The target is a thioredoxin from Bacillota, a small protein that reduces disulfide bonds in other proteins.

Target sequence: MIKIYNKDTNFEEEIKEGKVIVDFFATWCGPCRMISNVLEEISKEQEDIKILKIDVDEYDELAYKFQVMSIPTLVFYKDGKIINKKVGFCNKKELLGYFN

The binder is a nanobody, which starts as: QVQLQESGGGLVQAGGSLRLSCAASGRISSINRMGWYRQAPGKEREFVATIYRYGLTYYADSVKGRFTISRDNAKNTVYLQMNSLKPEDTAVYYCAARDRWSSGGGPGVSDIDYWGQGTQVTVSS

Predicted complex (target, then binder):
Amino acid sequence: MIKIYNKDTNFEEEIKEGKVIVDFFATWCGPCRMISNVLEEISKEQEDIKILKIDVDEYDELAYKFQVMSIPTLVFYKDGKIINKKVGFCNKKELLGYFN
Amino acid sequence: QVQLQESGGGLVQAGGSLRLSCAASGRISSINRMGWYRQAPGKEREFVATIYRYGLTYYADSVKGRFTISRDNAKNTVYLQMNSLKPEDTAVYYCAARDRWSSGGGPGVSDIDYWGQGTQVTVSS
């Protein structure tokens, strides 16, 4: 399931349980669009993975809070804890491996 | 309603450095990112670097590792430190700013709302 972060989103509730990928992106960013395609595939194939997308053109303060200094950046949560962080593009195999 | 004024261009030998500045004035409260584009003779304007209000940055591959963008929020000024300059960096450099209210979050590099007049950078071999 893919969700777009907005003003009504409770971030803590979204990352509280299970496997969550937080994707910091911008619509004009080419590598970000490539990651988005990979995330779409994952959301259809892996029922246990939630994806939360955060547009840094709207929420750069939140990106700063997470020490995101470039895009794309993926933050990997498991049961409410950050277990990995990836800057830049990665393919589906690499991406799923960050949960292991 | 936003004015951008560049400075710092000039002539430099290959391997040298220049620092560009861009001061923003006017109704700047809605500007969420600023950056630099460049245009060489006979070529289209291309993206160089951008910085968000809170410091997130993004660079074109051709300048990554050589150029650094930074900002001073108190002065509403963005800087481009250009090191290890090459003849292919020769261009007119334009300051650019995006208003967060433009197009409601539309796609692509055409989201730039304000442009400066440009400053010439010439890198001689």
């Amino acid at each position: 399931m893919i969700k777009i972060y907005n003003k009504d989103t409770n971030f803590e509730e979204e990352i509280k349980e299970g496997k969550v990928i937080v994707d910091f992106f911008a619509t004009w960013c080419g590598p970000c669009r490539m990651i988005s395609n990979v995330l779409e595939e994952i959301s259809k194939e892996q029922e246990d993975i939630k994806i939360l997308k955060i547009d840094v053109d709207e929420y750069d303060e939140l990106a700063y809070k997470f020490q995101v200094m470039s895009i794309p950046t993926l933050v990997f949560y498991k049961d409410g804890k950050i277990i990995n962080k990836k800057v830049g593009f990665c393919n589906k195999k690499e991406l799923l491996g960050y949960f292991n | 309603q936003v004015q951008l004024q560049e400075s710092g261009g000039g002539l430099v030998q290959a391997g040298g450095s220049l620092r560009l500045s861009c001061a923003a004035s006017g109704r700047i409260s809605s500007i969420n990112r600023m950056g630099w584009y460049r245009q060489a003779p006979g070529k289209e304007r291309e993206f160089v670097a951008t910085i968000y209000r809170y410091g997130l940055t993004y660079y074109a591959d051709s300048v990554k590792g050589r150029f650094t963008i930074s900002r001073d929020n108190a002065k509403n000024t963005v800087y481009l430190q250009m090191n290890s300059l090459k003849p292919e960096d020769t261009a007119v450099y334009y300051c650019a700013a995006r208003d967060r209210w433009s197009s409601g979050g539309g796609p692509g590099v055409s989201d730039i709302d304000y442009w400066g007049q440009g400053t010439q950078v010439t890198v001689s071999s």

The site includes the target's W28, beside the active-site C29, along with an acidic patch of D57, D60 and E61 and a more hydrophobic stretch containing V56, Y64, V68, M69 and I71. Numbering runs sequentially along each chain, without an antibody scheme.

Every structure and binding outcome here comes from computation rather than experiment. Each round tests one replacement in the binder against the baseline, the best design so far, and only improvements carry forward.

## Round 1: Y54K

Problem: Does the Y54K variant still hold onto the target as well as before?

Solution: No, it is predicted to hold on less well. Y54 rests against the target's D60, E61 and Y64 and hydrogen-bonds to E61. Lysine looks suited to those acids, yet the variant has no reliable modelled placement, suggesting that charge cannot substitute for the ring.

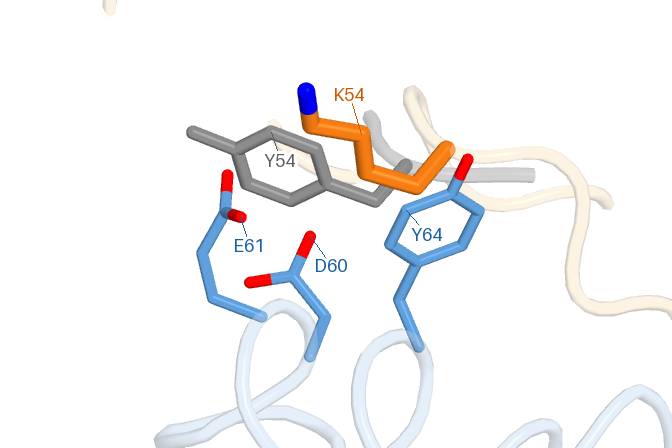
Y54K, with the old side chain in gray, the new one in orange, and target residues D60, E61 and Y64 in blue. Each close-up shows one of several predicted models, with close polar atoms joined by dashes; the description keeps to bonds found in a majority of the models.

## Round 2: Y52F

Problem: Is Y52F expected to increase affinity for the target?

Solution: Yes, an increase is expected, and Y52F joins the baseline. Phenylalanine keeps the packing against target W28, V56 and D57 but gives up a hydrogen bond to D57. That bond may not repay the cost of stripping water from the tyrosine hydroxyl.

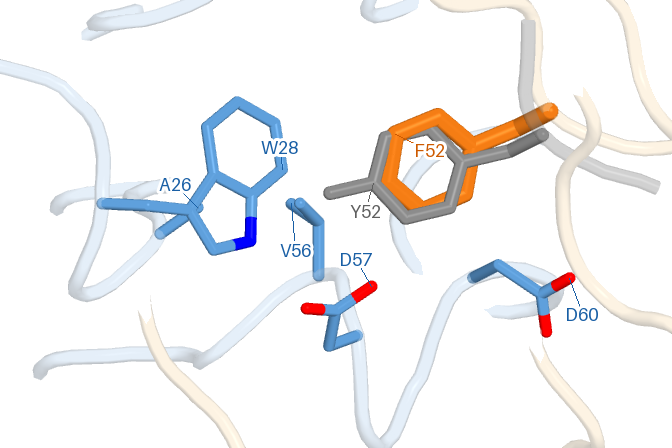
Y52F beside target W28, V56 and D57.

## Round 3: N32L

Problem: Does N32L make the binder stick better?

Solution: No, predicted binding stays roughly where it was, so N32 remains. Asparagine hydrogen-bonds to the backbone and side chain of target D57, whereas leucine lies against D57 and D60. The exchange appears about even.

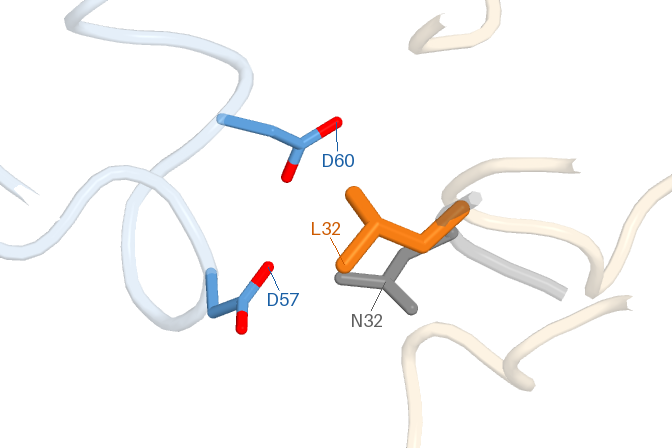
N32L beside target D57 and D60.

## Round 4: N32D

Problem: With N32D, does the binder hold on as well as before?

Solution: No, its predicted hold is far weaker. Where N32 hydrogen-bonds to target D57, the variant yields no trustworthy bound structure. Aspartate probably suffers from bringing a negative charge to an acidic patch while losing the amide's hydrogen-bond donor.

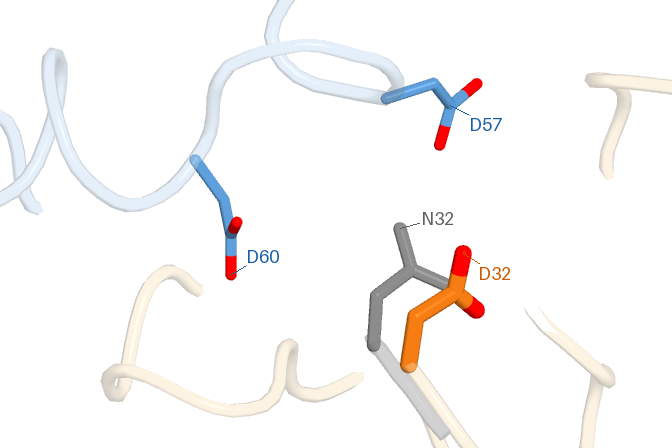
N32D near target D57 and D60.

## Round 5: P107L

Problem: Should we expect P107L to raise affinity?

Solution: Yes, computed affinity rises, and P107L is carried forward. Both residues at this CDR3 position touch target W28, so the contacts alone do not explain the gain. Leucine may cover the indole ring better, or free the loop from proline's constraint.

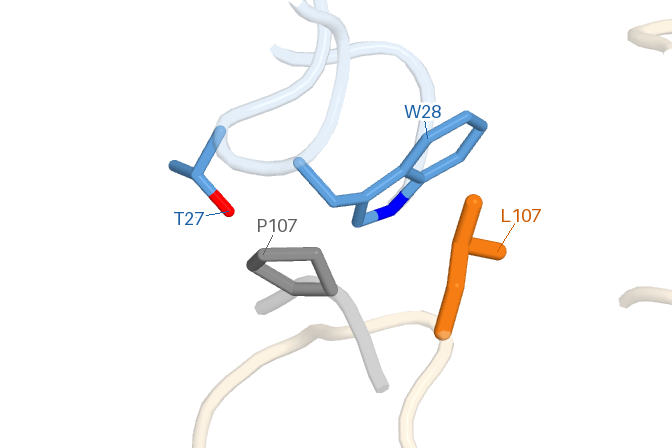
P107L beside target T27 and W28.

## Round 6: L56W

Problem: Does L56W help the binder stick to the target?

Solution: No, it makes predicted binding far worse. The binder's L56 nestles among target V56, V68, M69, S70 and I71, while the tryptophan variant cannot be placed with confidence. The larger side chain is probably too bulky for this hollow.

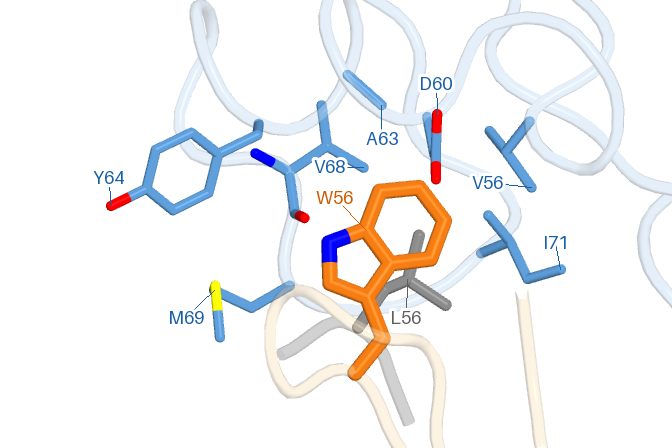
L56W among target V56, Y64, V68, M69 and I71.

## Round 7: N32L

Problem: With L107 now in place, does the N32L variant hold on as well as the baseline?

Solution: Yes, and it is predicted to hold even better, so N32L is kept. Leucine again trades hydrogen bonds to target D57 for packing against D57 and D60, and the binder's R98 loses a salt bridge to D57. These contacts do not explain the gain. Only P107L separates this from round 3, suggesting that one loop can change the value of a replacement in another.

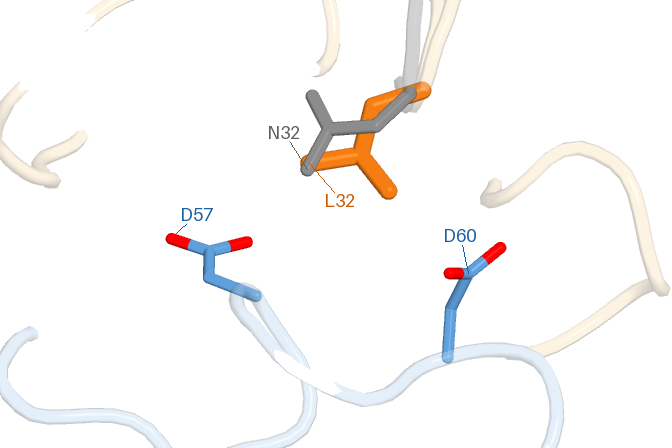
N32L next to target D57 and D60.

## Round 8: T57P

Problem: Is T57P expected to increase affinity?

Solution: No, a decrease is expected. The binder's T57 makes a backbone-to-backbone hydrogen bond with target M69, which proline only grazes. Neighbouring contacts shift too: binder Y58 gains some, L56 loses some, and Y54 swaps target E61 for M69. Proline's rigid ring and missing backbone NH likely disrupt the pairing.

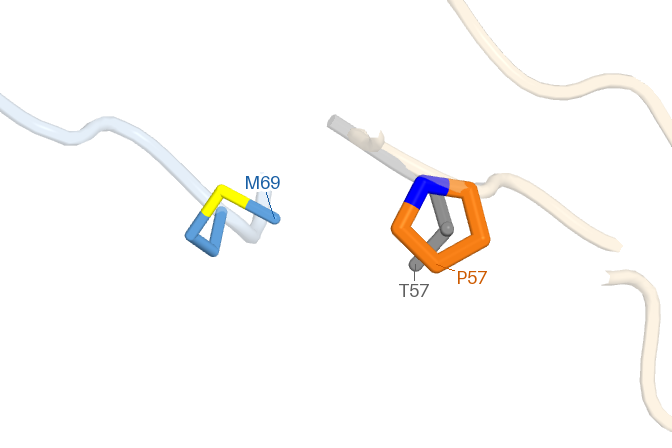
T57P beside target M69.

## Round 9: Y54R

Problem: Does Y54R make the binder stick better?

Solution: No, modelled binding is much worse. Arginine forms a salt bridge with target E61 and still touches Y64, but loses tyrosine's packing against D60 and E61. As with lysine, positive charge seems a poor exchange for a broad aromatic face.

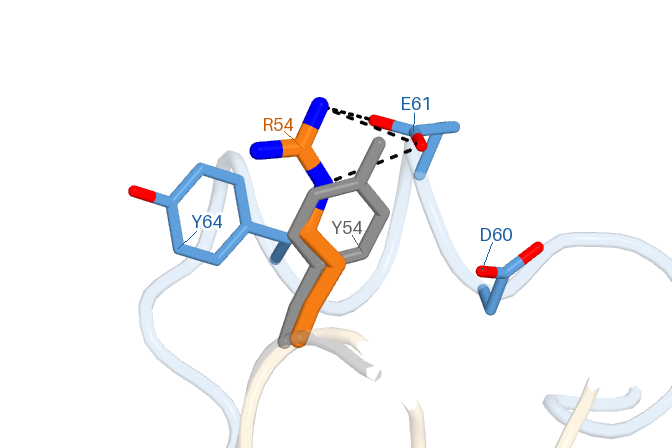
Y54R beside target D60, E61 and Y64.

## Round 10: L32H

Problem: Does the L32H variant keep as good a hold on the target?

Solution: No, its computed hold is weaker. Histidine keeps leucine's contacts with target D57 and D60 and adds hydrogen bonds to D57. However, binder R33 loses its packing against target W28, and binder L56 against target S70 and I71. Those losses may outweigh the new bonds and a contact gained between binder Y58 and target I71.

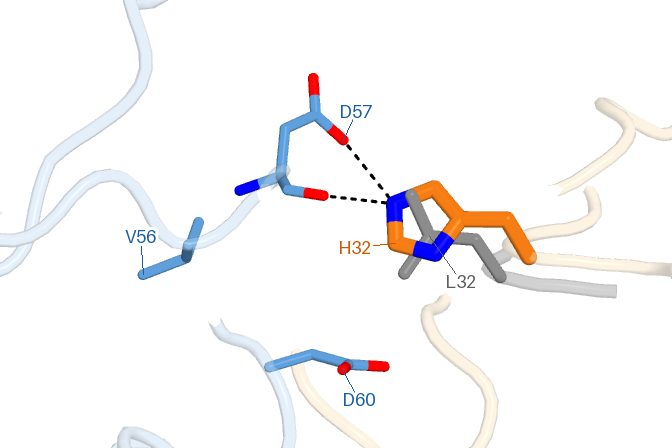
L32H near target V56, D57 and D60.

## Round 11: F52Y

Problem: Should F52Y raise affinity in the current baseline?

Solution: No, a large decrease is expected. Restoring the hydroxyl restores the hydrogen bond to target D57, but both this ring and binder R33 lose their packing against target W28. The bond may pull the ring out of its best position, a reading consistent with round 2.

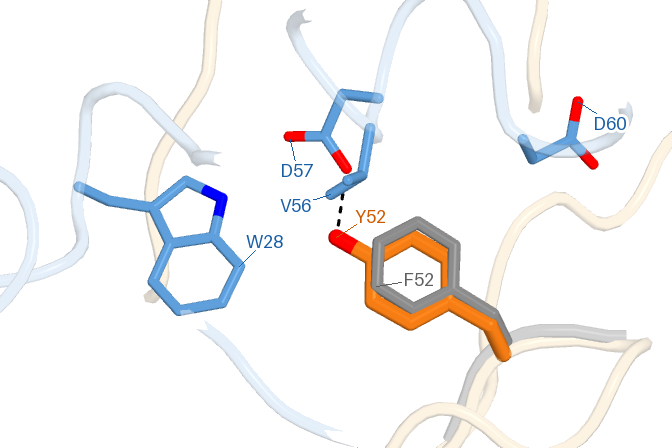
F52Y beside target W28, V56 and D57.

## Round 12: L32I

Problem: Does L32I improve the binder's grip?

Solution: No, it makes predicted binding worse. Isoleucine retains the contact with target D57 but loses D60. It matches leucine in size, so branching closer to the backbone is a likely cause.

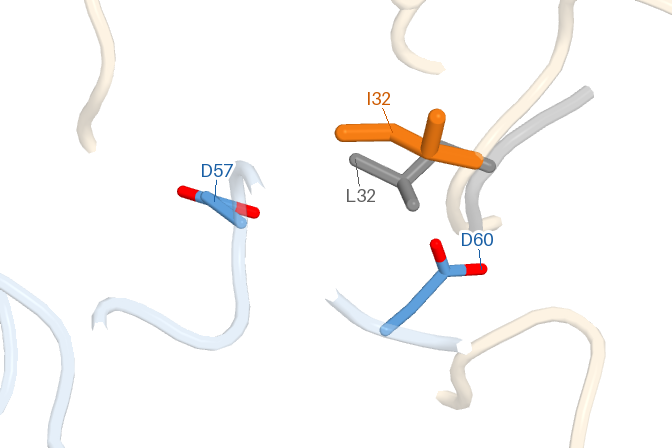
L32I beside target D57 and D60.

## Round 13: Y54S

Problem: Does the Y54S variant still hold on as well?

Solution: No, it is predicted to hold on far less well, and no dependable bound arrangement emerges. Serine keeps a hydroxyl but is presumably too short to cover target D60, E61 and Y64 as tyrosine does.

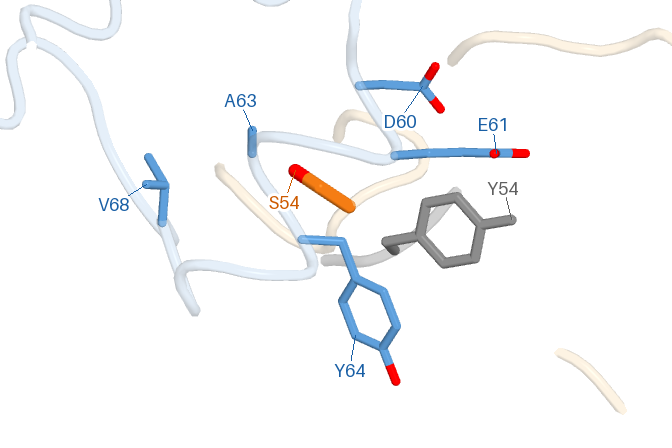
Y54S laid onto the baseline's pose, near target D60, E61 and Y64.

## Round 14: Y58H

Problem: Is Y58H expected to increase affinity?

Solution: No, a steep drop is expected. Y58 lies against target W28 and C29, whereas histidine reaches only W28, and binder L56 loses touch with target I71. The smaller, more polar ring probably covers this surface less well.

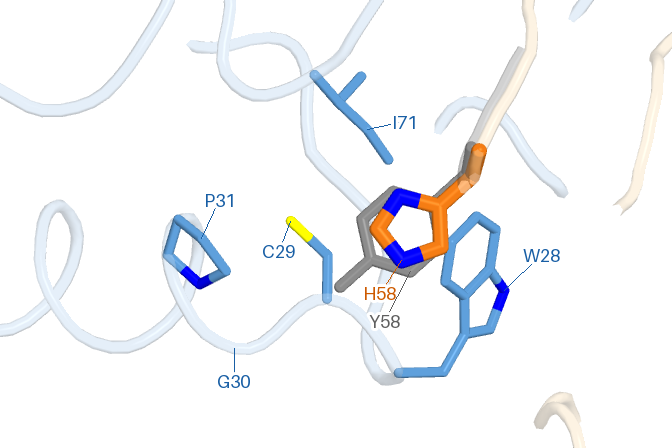
Y58H near target W28, C29, G30, P31 and I71.

## Round 15: L32V

Problem: Does L32V make the binder stick better?

Solution: No, modelled binding gets worse. Leucine sits against target D57 and D60, while the shorter valine scarcely reaches either. Together with isoleucine, this suggests that reach and shape matter here beyond hydrophobicity.

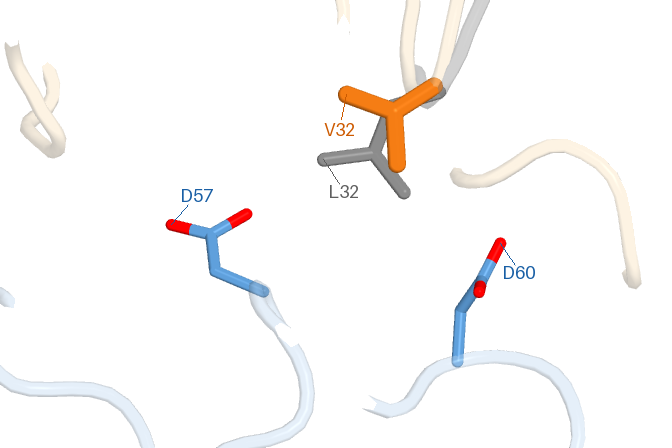
L32V beside target D57 and D60.

## Round 16: G106F

Problem: With G106F, does the binder hold on as well as before?

Solution: No, its predicted hold is far weaker. G106 only brushes target W28 and D57, and the variant's position on the target is uncertain. There may be no room for a ring, or the loop may need glycine's flexibility.

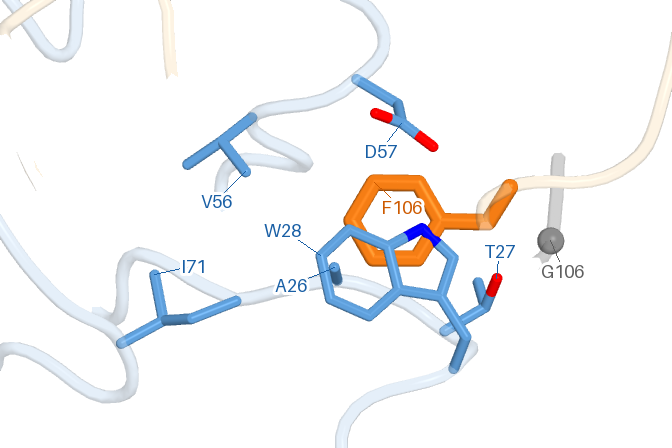
G106F laid onto the baseline's pose, near target T27, W28, V56 and D57.

## What this target wants

The best design carries Y52F, P107L and N32L. It has a confidently modelled interface and is predicted to bind far better than the start.

Final sequence: QVQLQESGGGLVQAGGSLRLSCAASGRISSILRMGWYRQAPGKEREFVATIFRYGLTYYADSVKGRFTISRDNAKNTVYLQMNSLKPEDTAVYYCAARDRWSSGGGLGVSDIDYWGQGTQVTVSS

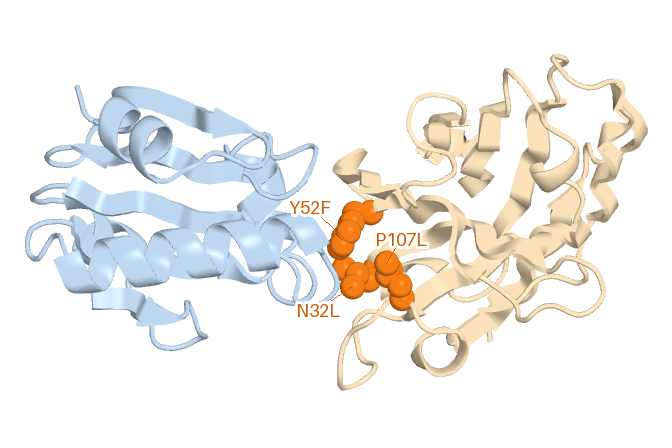
The whole final complex, with the target in pale blue, the binder in pale orange, and side chains that differ from the start as orange spheres.

The predictions favor surrounding the target's W28 with the binder's R33, F52, Y58 and L107. Position 52 does better with a ring lacking the hydroxyl, position 58 with tyrosine than histidine, and position 107 with leucine than proline.

At the acidic patch, they favor close packing from leucine at binder position 32, at least alongside L107, and tyrosine at 54. Binder R33 and R100 supply salt bridges to target D57 and D60 respectively, though neither is tested by replacement. Along the target's V68 to I71 stretch, they favor a medium-sized hydrophobic side chain at binder position 56 and a backbone at 57 that can hydrogen-bond to target M69.

In the binder, the predictions argue against negative charge or early branching at 32, lysine, arginine or serine at 54, proline at 57, and bulky rings at 56 or 106. Even on this acidic surface, they disfavor gaining a hydrogen bond or salt bridge at the expense of packing.